User: An aspartate in a loop of my target, the bacterial PTS system glucose-specific EIIA component, sits among several polar side chains of a 71-residue minibinder.

The target sequence is: MSETLILKAPVSGVVYPLERVPDPVFAQKLVGDGLSVDPTDSCLRAPCAGEVIHVHPASHALTLRTAEGVEVLMHIGIDTVSMKGAGFTPRVKAGDRVETGAPLIDFDLDAVATQAKSLLTQIIITSL

The starting binder is: MLIKIIIAAFDDAESDEWPETEEEAEELAEEMEEEGGEPVEEYEEDGYRVRVIESTSNGINRLLRIYERLQ

Computed backbone of the complex, before any changes:
């Protein structure tokens, strides 16, 4: 029986510990533990199979729930809620079931890099 | 009962080295530990041991962040 859950980082790039994220909510692990990535691609993809339980109205963040009951938050960039959805195109909605690697959110990497506080993109286990 | 969560991060999204199963992930972790020696980061918090293992293979950087439930 599987006793291990595998989460694939939802973007490619250089990995940073959460403590380096320029937002204390993430850096102090107030929402959970995980890592951040400085992305080199522009599509957030599913880290595992699961159900989409929430897509933020500004389309920069999404939560999955796995069959094991683990909830995984993915958050693109820092202060990206302030872009109010500009530069983000969700590919899924709450209630959708996805498999590992499924596209979740397309984002305009250049727009985020220019307008947001940071491109650092988080994958966080909120139920740890 | 789930006792381990592994976040796997590669710098090439199309790499065919992604582990698909628990066994593959465990084999990859062992391989990376042999290549790199000590974990980049290791600590215990709130009932979990956390280990971060990193290596480079053929120009591809690979990192595993491993959460293991303490007994």
């Amino acid at each position: 029986m599987s006793e291990t859950l595998i989460l694939k980082a939802p973007v490619s790039g250089v990995v940073y510990p959460l403590e380096r994220v320029p937002d204390p909510v993430f850096a102090q692990k107030l929402v959970g533990d995980g890592l951040s990535v400085d992305p080199t691609d522009s599509c957030l993809r599913a880290p595992c199979a699961g159900e989409v339980i929430h897509v933020h109205p500004a389309s920069h963040a999404l939560t999955l729930r796995t069959a094991e009951g683990v909830e995984v938050l993915m958050h693109i960039g820092i202060d990206t809620v302030s872009m109010k959805g500009a530069g983000f195109t969700p590919r899924v909605k709450a209630g959708d079931r996805v498999e590992t690697g499924a596209p979740l959110i397309d984002f305009d990497l250049d727009a985020v890099a220019t307008q947001a506080k940071s491109l650092l993109t988080q994958i966080i286990i909120t139920s740890l | 009962m789930l006792i381990k969560i592994i976040i796997a991060a590669f710098d090439d999204a199309e790499s065919d080295e992604w582990p698909e199963t628990e066994e593959e992930a465990e084999e990859l972790a062992e391989e990376m530990e042999e290549e790199g020696g000590e974990p980049v980061e290791e600590y215990e918090e709130d009932g979990y041991r956390v280990r971060v293992i990193e290596s480079t293979s053929n120009g591809i950087n690979r990192l595993l962040r491993i959460y293991e439930r303490l007994q």

How do they meet?

Advisor: That aspartate is target D33, which binder Y43, R65 and Y67 surround. The binder's first strand also pairs with the target's backbone around L5 and L7. Every structure and binding outcome here comes from computation rather than experiment. Each mutant is compared with the parent sequence, meaning the best design so far.

User: Does the E45H mutant lose affinity for the target?

Advisor: No, predicted affinity is preserved. In the binder's second strand, histidine reaches target K29 and D33, where glutamate has no steady contact. Binder A13, however, loses its hydrogen bond to target S12. The parent sequence stays.

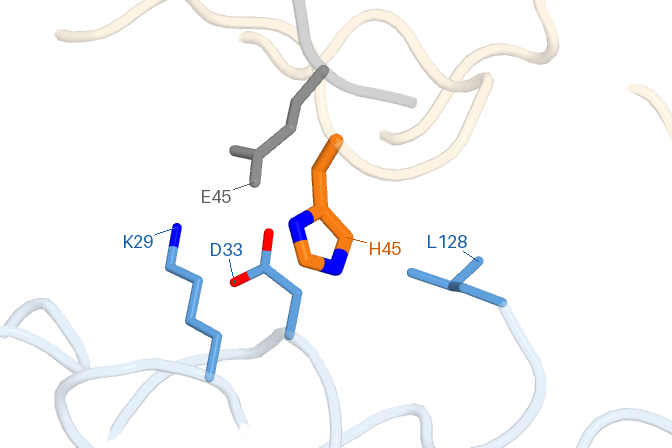
E45H beside target K29, D33 and L128, with the old side chain gray, the new one orange and target residues blue. Each close-up shows one of several predicted models, with close polar atoms joined by dashes; some don't hold up in repeat predictions, and the text doesn't count them.

User: True or false: with F10M/P19V, the binder no longer binds as well.

Advisor: True, it is predicted to bind less well, so both swaps are dropped. Position 10, in the first strand, only grazes the target either way. The loop valine sits more closely against target I6 than proline does, but binder A13 loses its bond to target S12.

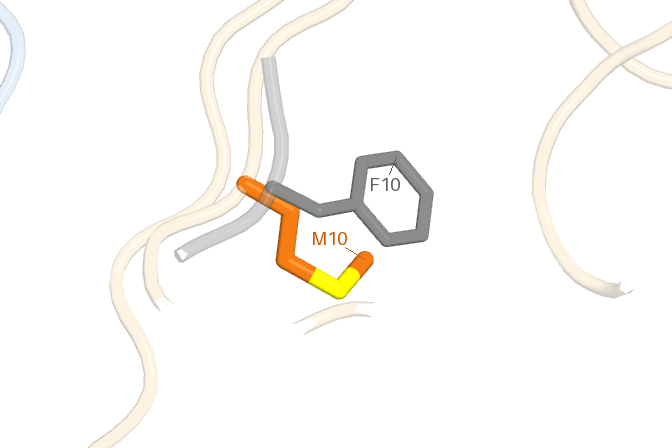
F10M, with no target residue near enough to draw.

User: Does L2W/K4N reduce affinity?

Advisor: No, computed affinity seems steady, and the parent sequence stays. Tryptophan gives up leucine's contacts with target T4, L5 and E68, but binder I3 moves against the last two, perhaps compensating. Asparagine retains lysine's backbone pairing with target E3 and L5.

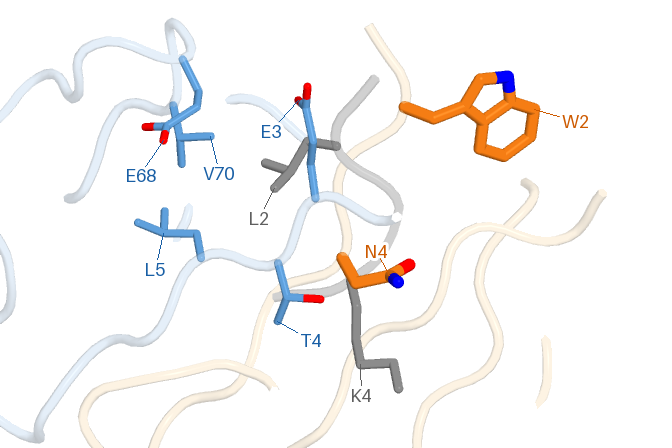
L2W/K4N with target E3, T4, L5, E68 and V70.

User: Does the D11E/E22D mutant lose affinity?

Advisor: No, it is expected to hold level, and neither swap is kept. Loop position 11 hardly meets the target. In the binder's helix, the shorter aspartate still touches target T4 but loses the hydrogen bonds to target E3 and T4, suggesting these are dispensable.

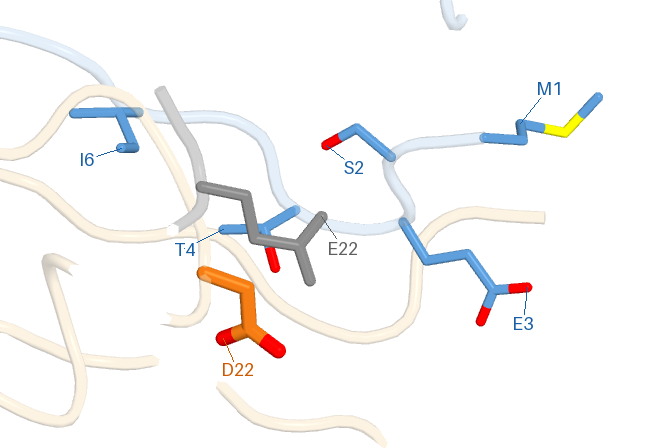
E22D with target M1, S2, E3, T4 and I6.

User: True or false: W18M weakens binding.

Advisor: False; predicted binding improves, and this becomes the parent sequence. Both side chains lie against target K8, but the slimmer, flexible methionine may let the binder's loop settle closer. Binder D11 gains a backbone bond to target G13, while binder A13 and P19 nestle against target S12 and I6, respectively.

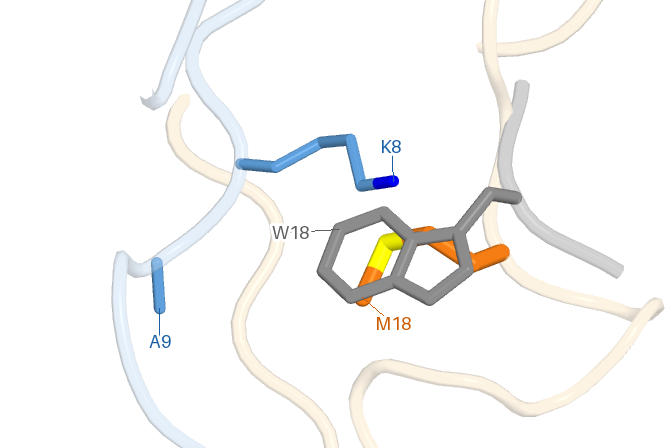
W18M with target K8 and A9.

User: Does I6K/D12E reduce affinity?

Advisor: Yes, modelled affinity falls, and the pair is discarded. Lysine preserves the strand pairing and touches target T4 and I6, while loop position 12 remains marginal. The binder's loop loses its bonds to target S12 and G13, though either swap could be responsible.

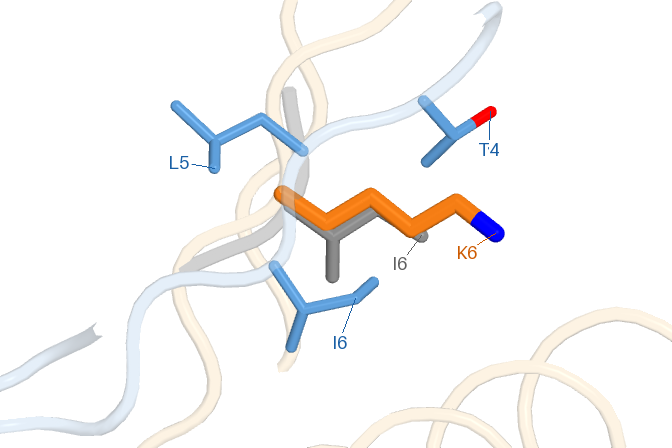
I6K with target T4, L5 and I6.

User: Does the L63V mutant lose affinity?

Advisor: No, the prediction is about the same, so leucine stays. Both residues cover target V15 from the binder's fourth strand, where a smaller hydrophobic side chain apparently suffices.

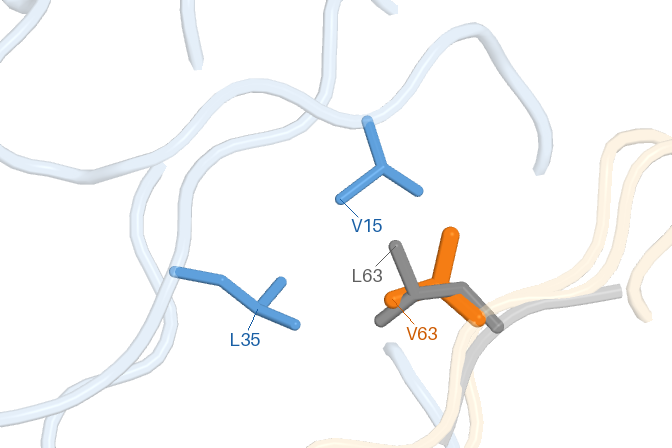
L63V with target V15 and L35.

User: True or false: with M1A, the binder no longer binds as well.

Advisor: True, weaker binding is predicted, so methionine stays. Both residues merely brush the target's N-terminus, which explains little. Farther away, binder P19 and A25 lose contact with target I6, and binder E22 replaces E26 in bonding to target T4.

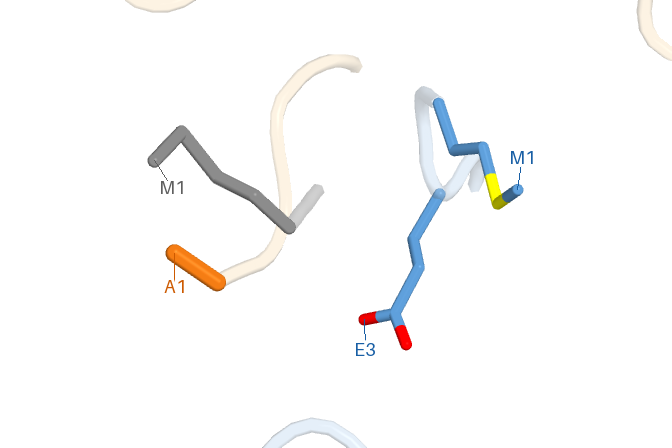
M1A with target M1 and E3.

User: Does I6E/E26I reduce affinity?

Advisor: Yes, predicted affinity drops sharply, and neither swap is kept. No reliable bound arrangement emerges, so the new contacts are unknown. The swaps put a charge in the pairing strand and remove a helix side chain that hydrogen-bonds to target T4. Both mutants with a charge at binder position 6 fare worse, but each carries a second swap.

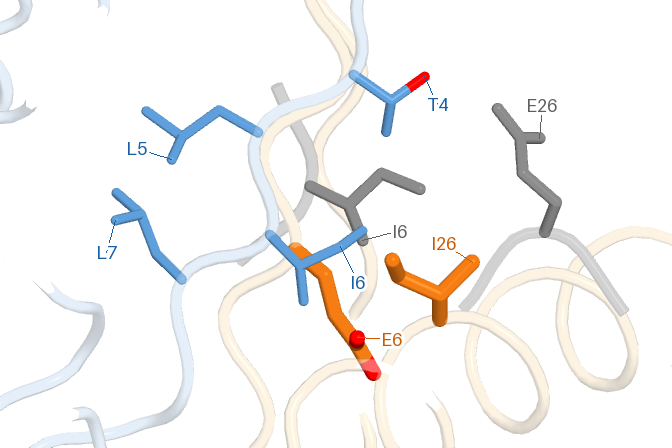
I6E/E26I with target T4, L5, I6 and L7.

User: Does the Y48W/R65K mutant lose affinity?

Advisor: No, it gains predicted affinity and becomes the parent sequence. Tryptophan, in the third strand, offers target L128 a broader ring than tyrosine does. Lysine, in the fourth, keeps arginine's salt bridge to target D33 and bond to the target G34 backbone, without its close approach to the positive target K29. Better packing, less repulsion or both may contribute.

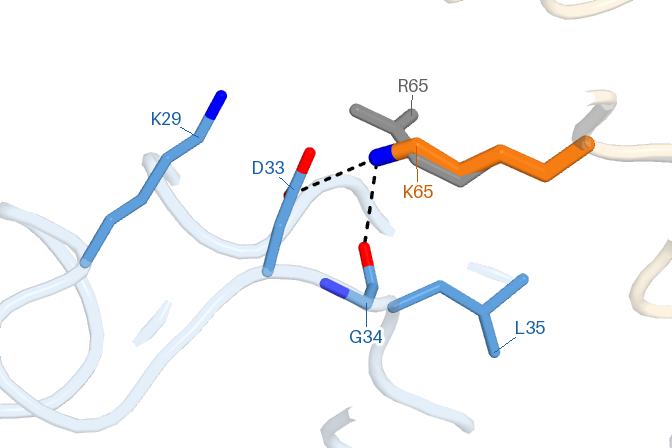
R65K with target K29, D33, G34 and L35.

User: True or false: E22Q/Y67I weakens binding.

Advisor: True, predicted binding is far weaker, and the pair is dropped. Glutamine adds a hydrogen bond to target T4. Isoleucine, in the fourth strand, lacks tyrosine's hydroxyl and reach, losing the bonds to target D33 and G34 and the contact with target I125. That is the likelier cause, though binder A13 also leaves target S12.

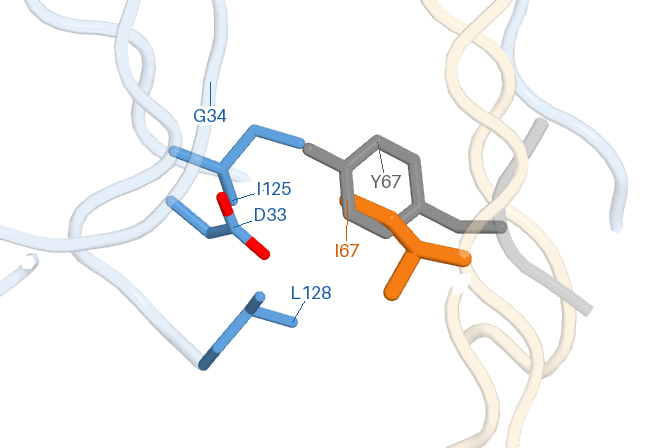
Y67I with target D33, G34, I125 and L128.

User: Does I3D reduce affinity?

Advisor: No, computed affinity seems steady, and isoleucine stays. Aspartate retains the backbone pairing with target E3 and adds hydrogen bonds to target S2 and the E3 backbone. This loop position evidently tolerates a polar residue.

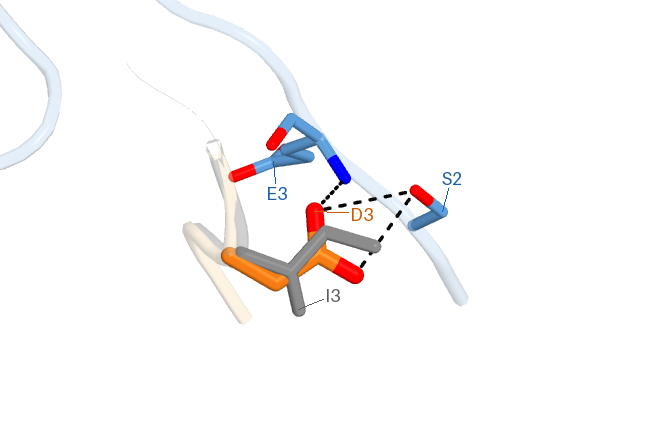
I3D with target S2 and E3.

User: Does the A13N/E22A mutant lose affinity?

Advisor: No, predicted affinity rises, making this the parent sequence. Asparagine keeps alanine's contacts with target S12 and adds hydrogen bonds to the backbone of target A9 and V11. At position 22, alanine touches target T4 as glutamate does. The amide plausibly anchors the loop, although neither swap is tested alone.

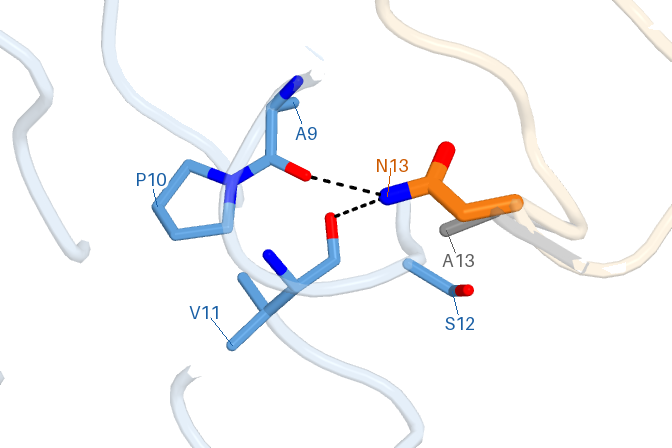
A13N with target A9, P10, V11 and S12.

User: True or false: with A9R/N13D, the binder no longer binds as well.

Advisor: True, it is predicted to bind far less well, so neither swap stays. Arginine reaches target V15 from the first strand, but position 13 loses all steady contact, and binder D11 lets go of target G13. Aspartate cannot donate hydrogen bonds as asparagine does, and the bulky arginine may also displace the loop.

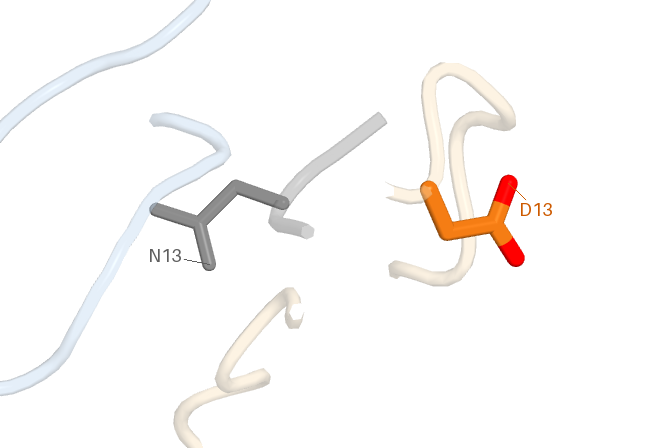
N13D, with the old binder overlaid on the new pose and no target residue near enough to draw.

User: Does I3V/A8V reduce affinity?

Advisor: No, modelled affinity holds, leaving the parent sequence unchanged. Both valines preserve the backbone pairing. V3 now touches target S2 and V8 touches target I6, with no evident net benefit.

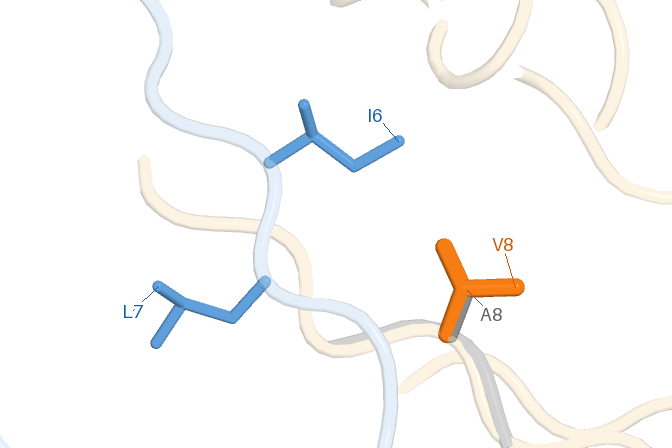
A8V with target I6 and L7.

User: Does the A9M mutant lose affinity?

Advisor: Yes, a loss is predicted, so alanine stays. Methionine presses against target A9, G13, V15 and V37, where alanine makes only slight contact. Yet binder D11 loses its bond to target G13, and binder N13 its bonds to target A9 and S12. As with arginine, a long side chain here seems to push the loop away.

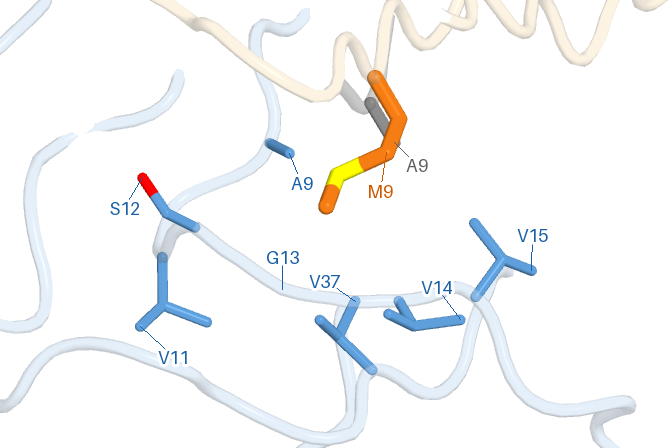
A9M with target A9, V11, S12, G13, V14, V15 and V37.

User: True or false: M1Q/E14G weakens binding.

Advisor: False; it is expected to bind just as well, and the parent sequence stays. Glutamine skims target E3 much as methionine does, and loop position 14 has no steady contact either way. A new salt bridge from binder E20 to target K8 brings no net gain.

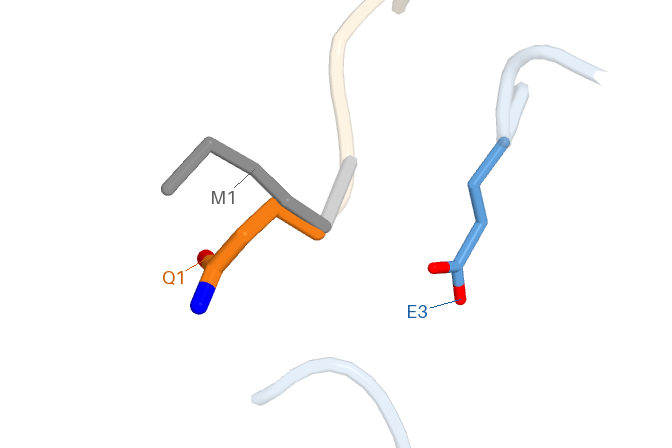
M1Q with target E3.

User: Which design comes out best, and what does this target want?

Advisor: The best carries A13N/W18M/E22A/Y48W/R65K. Its modelled interface is confident, and it is predicted to bind far better than the start.

Its sequence is: MLIKIIIAAFDDNESDEMPETAEEAEELAEEMEEEGGEPVEEYEEDGWRVRVIESTSNGINRLLKIYERLQ

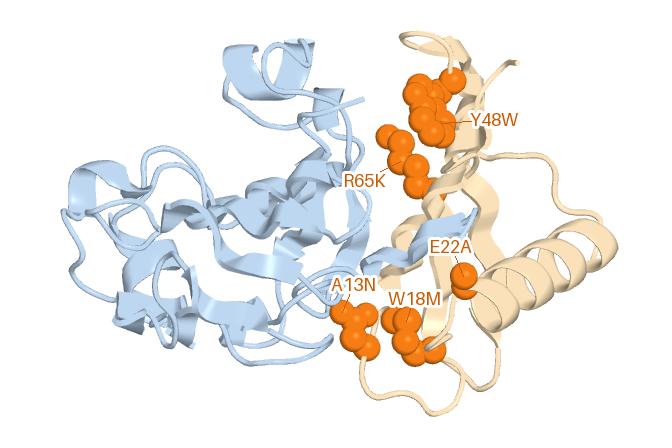
The final complex, with the target pale blue, the binder pale orange and the changed side chains as orange spheres.

The predictions favor a binder strand that pairs with the target backbone from E3 to A9, with hydrophobic binder I5 and I7 covering target L5, L7, L35 and I125. In the following binder loop, they favor asparagine at 13 to bond with the target backbone and methionine at 18 against target K8. Around target D33, they favor lysine at binder position 65 and hydrogen-bonding tyrosines at 43 and 67, with tryptophan at 48 over target L128. Binder positions 3, 22 and 63 appear tolerant.

They disfavor a long side chain at binder position 9 and alanine at 1. On the less certain evidence of paired swaps, they also disfavor a charge at 6, aspartate at 13 and losing the tyrosine at 67. Added contacts offer no predicted benefit when they cost the binder's loop its hydrogen bonds to the target.